# An antibody Fv against a DUF771 protein

The target is a DUF771 domain-containing protein from Lactobacillaceae. The site spans helices and loops that mix charged, polar and hydrophobic side chains.

Target sequence: MQELKIPNSNITVHFEKQVQLISTETIQQLENQSLLGRTWKVHDVAQRLNKGDNWVRKYILNNPRYLADFNQMEAEGTVWKPHGTSPWLFKATAFAQWLEDHMSEFQLNGNQK

Starting Fv: VH: QVQLVQSGAEVKKPGASVKVSCKASGYTFTSSFMHWVRQAPGQGLEWIGYIDIFFGAAYYNQKFKNRVTMTRDTSTSTAYMELSRLRSEDTAVYYCARDDGSGEDGSGIMDIWGQGTTLTVSS VL: DIQMTQSPSSLSASVGDRVTITCKASQSLDDDGESYLNWYQQKPGKAPKLLIYAASNLQSGVPSRFSGSGSGTDFTLTISPVQAEDFATYYCQQDLSLPYTFGAGTKLELK

A model of the two together, with the target as the first chain:
């Protein structure tokens, strides 16, 4: 049983289950970090890798090494390539896994390998 | 000083092949992309494709599919473009152009260009 | 493929004039708040030279009389004031999607 005493009052709140008190801002941050049901833009990929958007475009998205992978992912409905006014979009769960699988290739410490 | 120096002019007959070289100096060759662009006499610029120097993987404009091959030799800091089954309309100046991978700017910015290699295809 | 349309195809100007060259893309070149449009200058017998990248960023070593603007499908290169060494052909180029493509060029002539 958890208790919270209200300052400057005789009021005590009792919780029947174990709880944690976290700010609304923190809840929103955790929800924004969730991958399930989320689409990513290029900026989201860049933030995940701690790189700039143009680095991601140059070394990953437009890199001839990975174009066949992205064609396959587009056919599977996990990547949406730009056309018309539509930007790059990624299914966050699937693309995060693809990033993890290829991360050793990306040379994230400054230069390409 | 960053520099791209291309091989000399070529004269070829239709049906032949040409291989143009582009020697890089003054920067880290393997951390860059190399673009190839051509310009027919009196005409505009036409993008042929590019190669990721580190991996050696290339993308070719579909207009040139099955006729163009891009390679590199990292030990000599030299990029190559080979065009096969030449036609008279392949007569052009061929440029290599560096795409420096260090910035957060654009994905296909060609900041340093070679001097060009003139190819003449005639019977 | 993204088609790039430049206008005018040529124009005449005097030293000191303000010149505007336009480039229109067949689809938006914007993604995530950036425009993927570059400008090059080419003098006869010479390789192209990068002037502007990402629509409005001046390349190092390029005089401040060159400026780029625009977004979406419509982009502008401005030269003000025009100098004698600026008489050349100018190309726009998109680097949003493969294959990368150039405009047909705009020739700036003295007169």
């Amino acid at each position: 049983m958890q208790e919270l005493k209200i300052p400057n009052s005789n009021i005590t709140v009792h919780f029947e289950k174990q709880v944690q008190l976290i700010s609304t801002e923190t809840i929103q941050q955790l929800e924004n970090q969730s991958l399930l049901g989320r689409t990513w833009k290029v900026h989201d990929v860049a933030q995940r890798l701690n790189k700039g958007d143009n680095w991601v475009r140059k070394y990953i998205l437009n890199n001839p090494r990975y174009l066949a992978d992205f064609n396959q992912m587009e056919a599977e409905g996990t990547v949406w390539k730009p056309h018309g006014t539509s930007p790059w979009l990624f299914k966050a769960t699937a693309f995060a896994q693809w990033l993890e699988d290829h991360m050793s290739e990306f040379q994230l410490n400054g230069n390409q390998k | 000083q960053v520099q791209l120096v291309q091989s000399g002019a070529e004269v070829k007959k239709p049906g032949a092949s040409v291989k143009v070289s582009c020697k890089a100096s003054g920067y880290t060759f393997t951390s860059s992309f190399m673009h190839w662009v051509r310009q027919a006499p009196g005409q505009g610029l036409e993008w042929i494709g590019y190669i990721d120097i580190f991996f050696g993987a290339a993308y070719y404009n579909q207009k040139f599919k099955n006729r163009v091959t891009m390679t590199r030799d990292t030990s000599t800091s030299t990029a190559y473009m080979e065009l096969s089954r030449l036609r008279s309309e392949d007569t052009a100046v061929y440029y290599c152009a560096r795409d420096d991978g260090s910035g957060e700017d654009g994905s296909g910015i060609m900041d340093i260009w070679g001097q060009g290699t003139t190819l003449t295809v005639s019977s | 493929d993204i088609q790039m349309t430049q206008s005018p195809s040529s124009l005449s100007a005097s030293v000191g004039d303000r010149v505007t060259i336009t480039c229109k893309a067949s689809q938006s070149l914007d993604d995530d708040g950036e425009s993927y449009l570059n400008w090059y200058q080419q003098k006869p017998g010479k390789a192209p030279k990068l002037l502007i990248y990402a629509a409005s960023n001046l390349q190092s070593g390029v005089p401040s009389r060159f400026s780029g603007s625009g977004s979406g499908t419509d982009f502008t290169l401005t030269i003000s004031p025009v100098q004698a060494e600026d008489f050349a052909t100018y190309y726009c180029q998109q680097d949003l999607s493969l294959p990368y493509t150039f405009g047909a060029g705009t020739k700036l002539e003295l007169k």

Binder residues carry H: or L: for the heavy or light chain and are numbered sequentially along each; target residues have no prefix. Every structure, and every gain, loss or unchanged result, is a computational estimate rather than a measurement. Each design is built on, and compared with, the best design so far.

## H:G108I

H:G108I, in CDR-H3, is predicted to improve binding. Glycine has no stable target contact, whereas isoleucine hydrogen-bonds through its backbone to K58, as H:G106 now does too. H:D105 settles against N54, while backbone bonds from H:G101 to Y59 and H:E104 to N54 disappear. The branched residue may act by restricting the loop's shape. The mutation is kept.

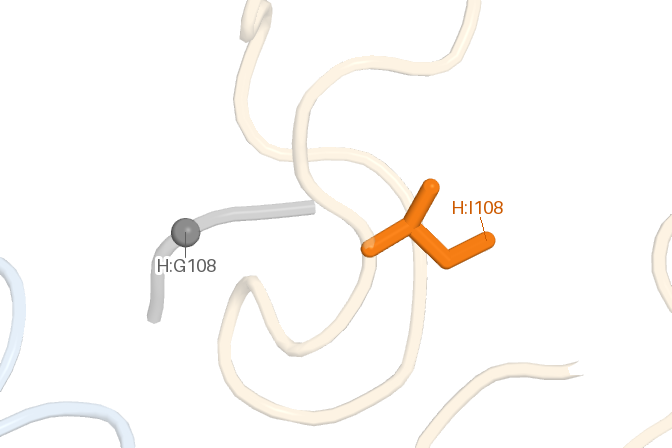
H:G108I, with the old binder laid onto the new pose, the old side chain gray and the new orange; target residues, blue in close-ups, are too distant to appear. These views use one predicted model apiece and draw its polar contacts as dashes; the text goes by what most predictions agree on, which may be fewer bonds.

## H:A57D

With H:A57D, in CDR-H2, the modelled interaction gets much stronger. Aspartate rests against P64 and R65 as alanine does, and adds a salt bridge to R65, the likely source of the gain. Nearby, H:D52 gains a hydrogen bond to N109, and H:F54 reaches L108 and N109. The mutation is carried forward.

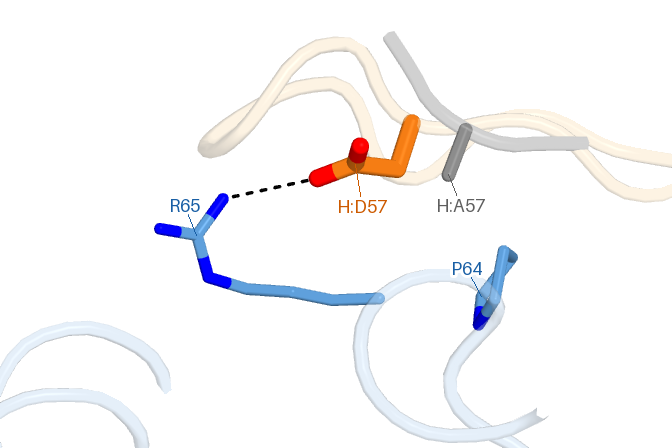
H:A57D beside target residues P64 and R65.

## H:F55D

H:F55D comes out far behind in the prediction. The CDR-H2 phenylalanine lies against R65, E105 and N109; with aspartate, the binder cannot be placed reliably. Losing the ring's broad surface while bringing a negative charge near E105 could explain this.

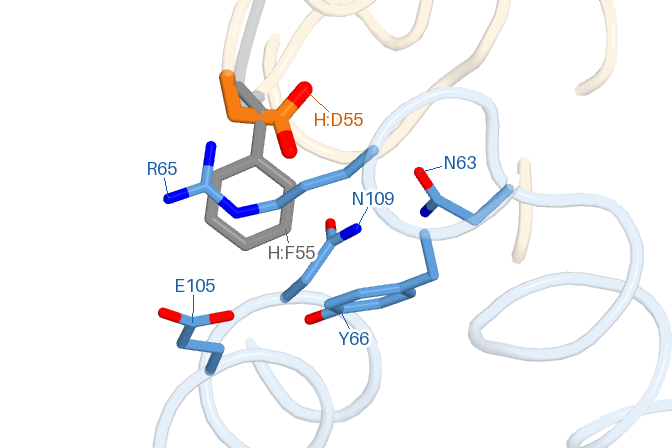
H:F55D laid onto the earlier pose, with target residues including R65, E105 and N109.

## H:F54Y

The predicted effect of H:F54Y is neutral. Both rings contact L108, N109 and Q112 from CDR-H2, so the hydroxyl seems tolerated without adding anything. Phenylalanine stays.

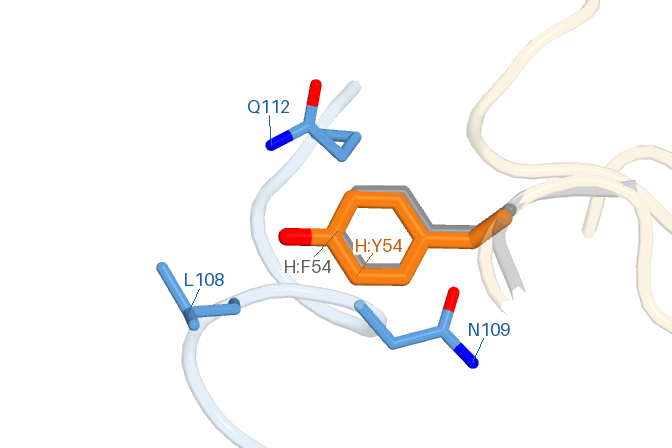
H:F54Y with target residues L108, N109 and Q112.

## H:D105I

H:D105I underperforms sharply in silico. The CDR-H3 aspartate touches G52 and shares a backbone-to-backbone hydrogen bond with W55, while the variant has no dependable pose. Isoleucine could make the same backbone bond in principle, so its bulky, nonpolar side chain may hinder this close approach.

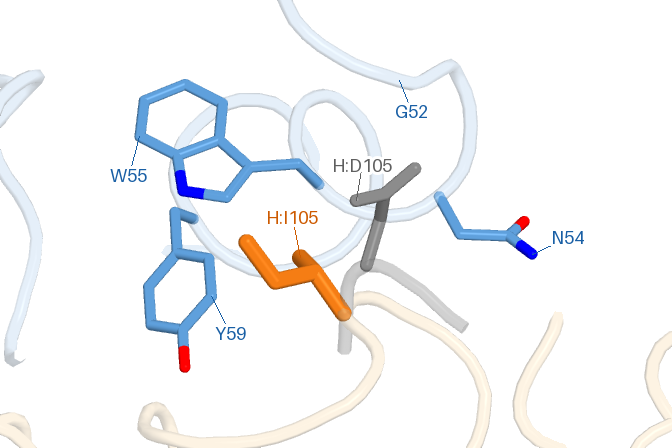
H:D105I with target residues G52, N54, W55 and Y59.

## H:Y59F

H:Y59F leaves predicted binding about the same. Either CDR-H2 ring leans on P64 and L67, suggesting that the hydroxyl contributes little. Tyrosine is retained.

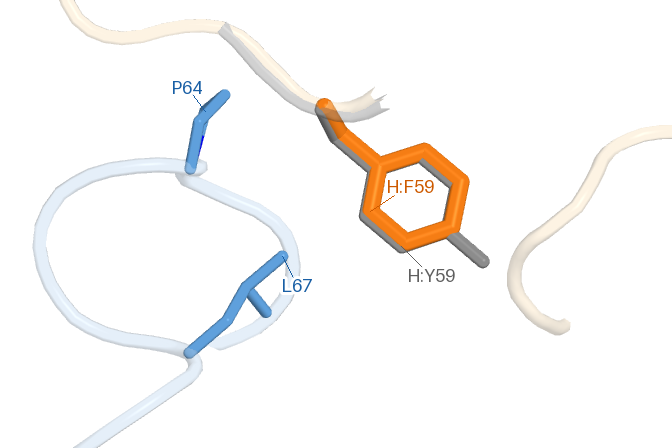
H:Y59F beside target residues P64 and L67.

## H:D52N

H:D52N, in CDR-H2, comes out ahead in the prediction. Asparagine preserves the hydrogen bonds to N63 and N109 and adds contact with P64. H:F33 also reaches that proline, while H:Y59 leaves it. A neutral amide is generally cheaper to bury than a carboxylate, which may suit this spot. The mutation joins the best design so far.

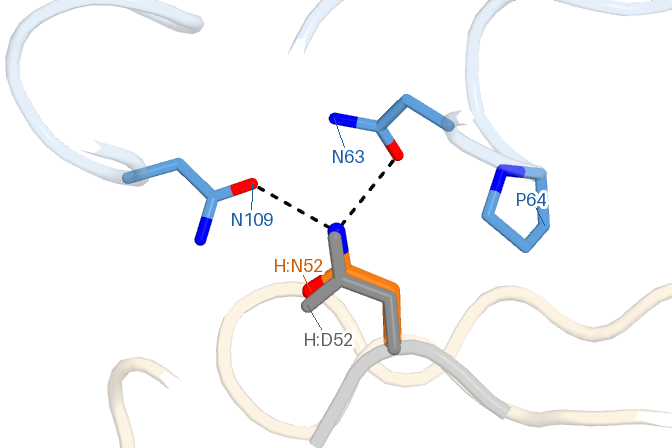
H:D52N with target residues N63, P64 and N109.

## H:D57W

H:D57W is predicted to impair binding severely. Aspartate fits against P64 and pairs with R65, whereas tryptophan leaves the pose uncertain. The indole cannot form the salt bridge and may also be too large.

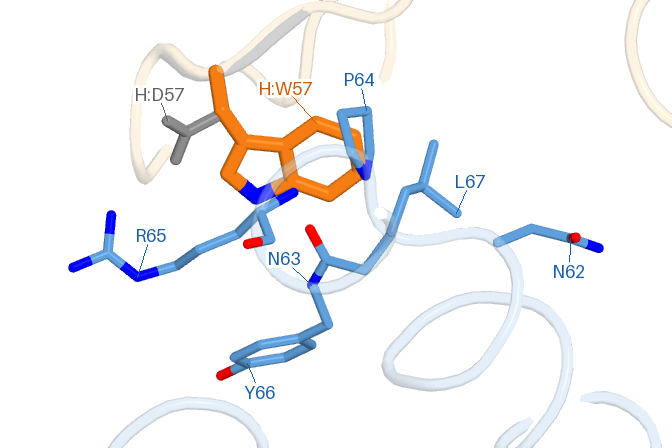
H:D57W laid onto the earlier pose, with target residues N62 through L67.

## H:D57Q

For H:D57Q, the predicted effect is strongly negative. No reliable arrangement replaces aspartate's contacts with P64 and R65. Glutamine is longer and uncharged, so polarity alone seems a poor substitute for a short acid facing the arginine.

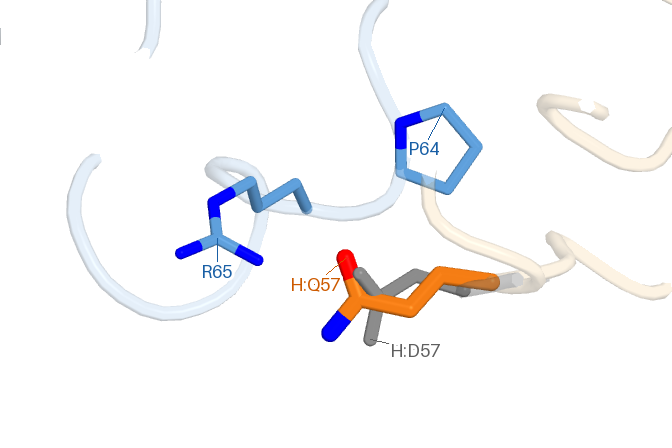
H:D57Q with target residues P64 and R65.

## L:L98G

The modelled interaction gets much weaker with L:L98G. The CDR-L3 leucine makes a hydrophobic contact with L67, while glycine has no lasting partner; H:D105 also loses contact with G52. Removing the leucine pairing probably accounts for much of the loss, and glycine may loosen the loop as well.

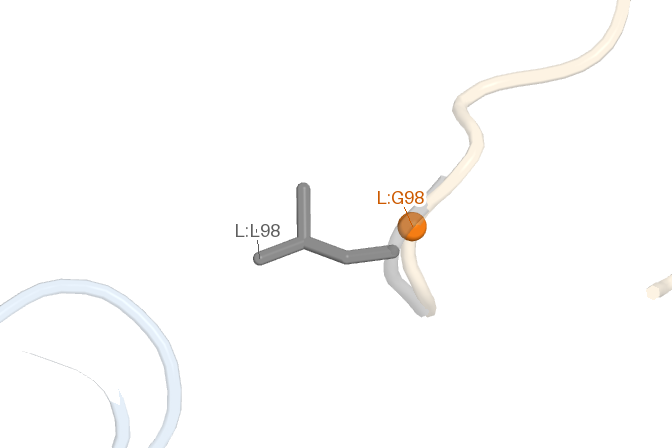
L:L98G, with the old binder laid onto the new pose and no target residue near enough to draw.

## H:F54N

H:F54N falls far behind in the prediction. The ring covers L108, N109 and Q112, but asparagine only grazes Q107. H:N52 loses its P64 contact and its bond to N109, and H:F55 also parts from N109. Since tyrosine is tolerated here, an aromatic ring appears to seat this stretch of CDR-H2.

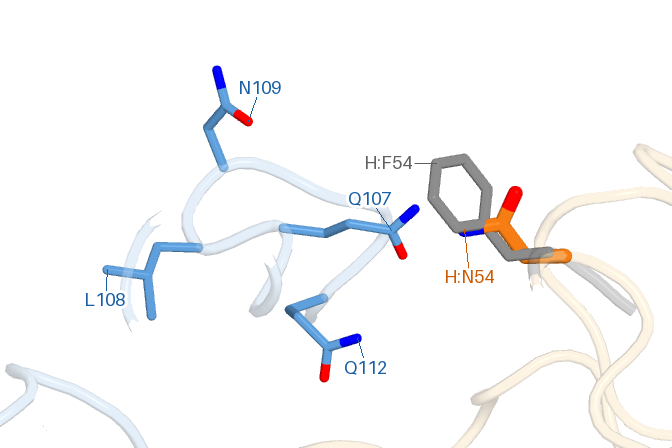
H:F54N with target residues Q107, L108, N109 and Q112.

## H:F55Q

H:F55Q underperforms in silico. Glutamine still touches R65 and adds a hydrogen bond to N63, but gives up E105 and N109. H:N52 loses its own bond to N63, H:F33 leaves P64, and H:S31 leaves Q112. New contacts of H:F54 with Q107, H:Y59 with P64 and L:Q27 with G84 apparently do not compensate. Like the aspartate variant, this suggests that the ring's surface matters.

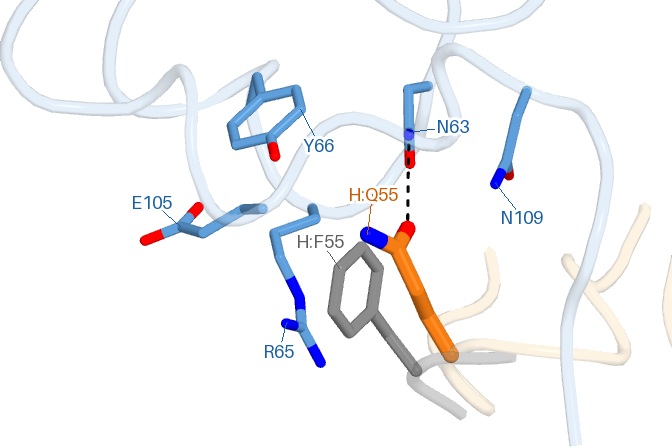
H:F55Q with target residues including N63, R65, E105 and N109.

## H:F33E

H:F33E, in CDR-H1, is predicted to impair binding. Phenylalanine nestles among K58, Y59, N63 and P64, whereas glutamate merely brushes K58, and the bond from H:N52 to N63 is lost. Despite the nearby lysine, broad packing seems worth more here than a complementary charge.

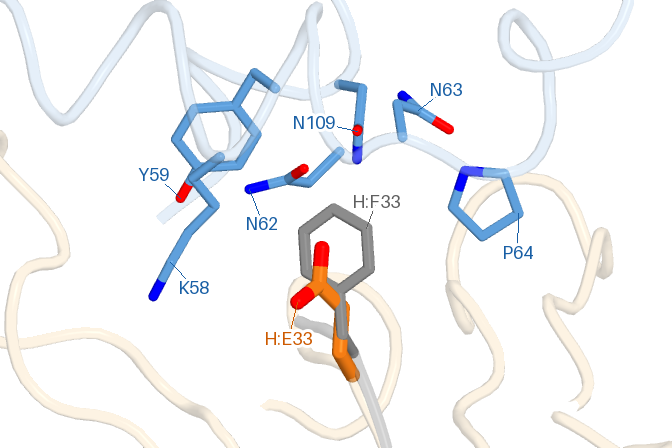
H:F33E with target residues including K58, Y59, N63 and P64.

## H:D57L

H:D57L makes the modelled interaction far weaker. Where aspartate sits against P64 and R65, leucine yields no trustworthy pose. The two branch similarly, so the missing charge is the likeliest cause, consistent with the other variants here.

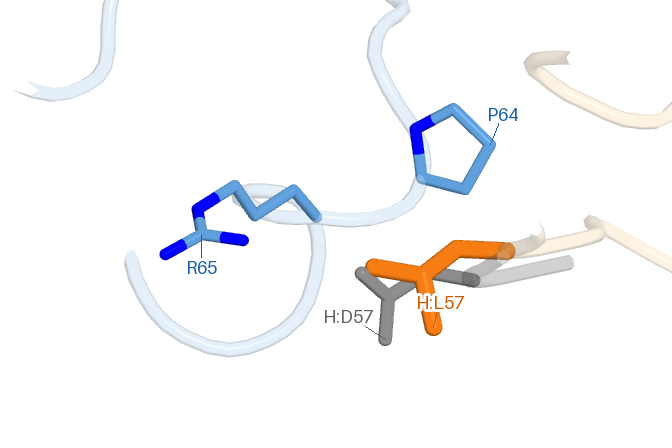
H:D57L beside target residues P64 and R65.

## The resulting design

The best design overall is H:G108I + H:A57D + H:D52N, which far outperforms the start in silico and has a confidently predicted interface.

Final Fv: VH: QVQLVQSGAEVKKPGASVKVSCKASGYTFTSSFMHWVRQAPGQGLEWIGYINIFFGDAYYNQKFKNRVTMTRDTSTSTAYMELSRLRSEDTAVYYCARDDGSGEDGSIIMDIWGQGTTLTVSS VL: DIQMTQSPSSLSASVGDRVTITCKASQSLDDDGESYLNWYQQKPGKAPKLLIYAASNLQSGVPSRFSGSGSGTDFTLTISPVQAEDFATYYCQQDLSLPYTFGAGTKLELK

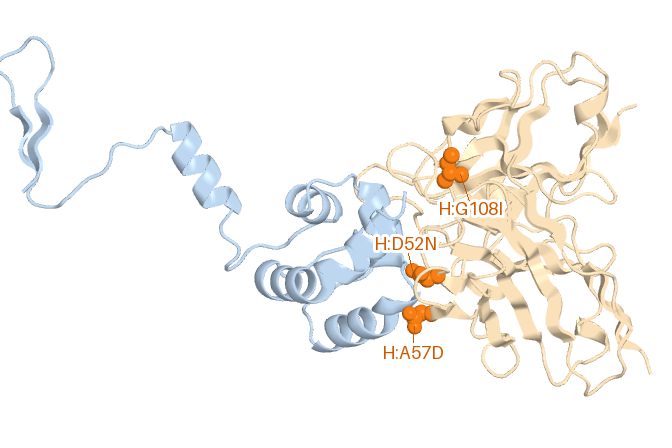
The whole final complex, with the target pale blue, the binder pale orange and the side chains that differ from the start as orange spheres.

## What this target wants

The predictions favor an interface carried largely by CDR-H2. They prefer a short acid, H:D57, facing R65, and a neutral amide, H:N52, bridging N63 and N109. Aromatic rings supply the surrounding surface: H:F33 against K58, Y59 and P64, H:F54 against L108 and N109, and H:F55 against R65 and E105. Phenylalanine and tyrosine serve about equally at H:54 and H:59.

Elsewhere, they favor hydrophobic L:L98 against L67, and a CDR-H3 that offers its backbone to W55 and K58, with aspartate at H:105 and isoleucine at H:108.

They argue against trading the rings at H:33, H:54 or H:55 for acids or amides, placing uncharged residues at H:57, putting isoleucine at H:105, or using glycine at L:98 or H:108.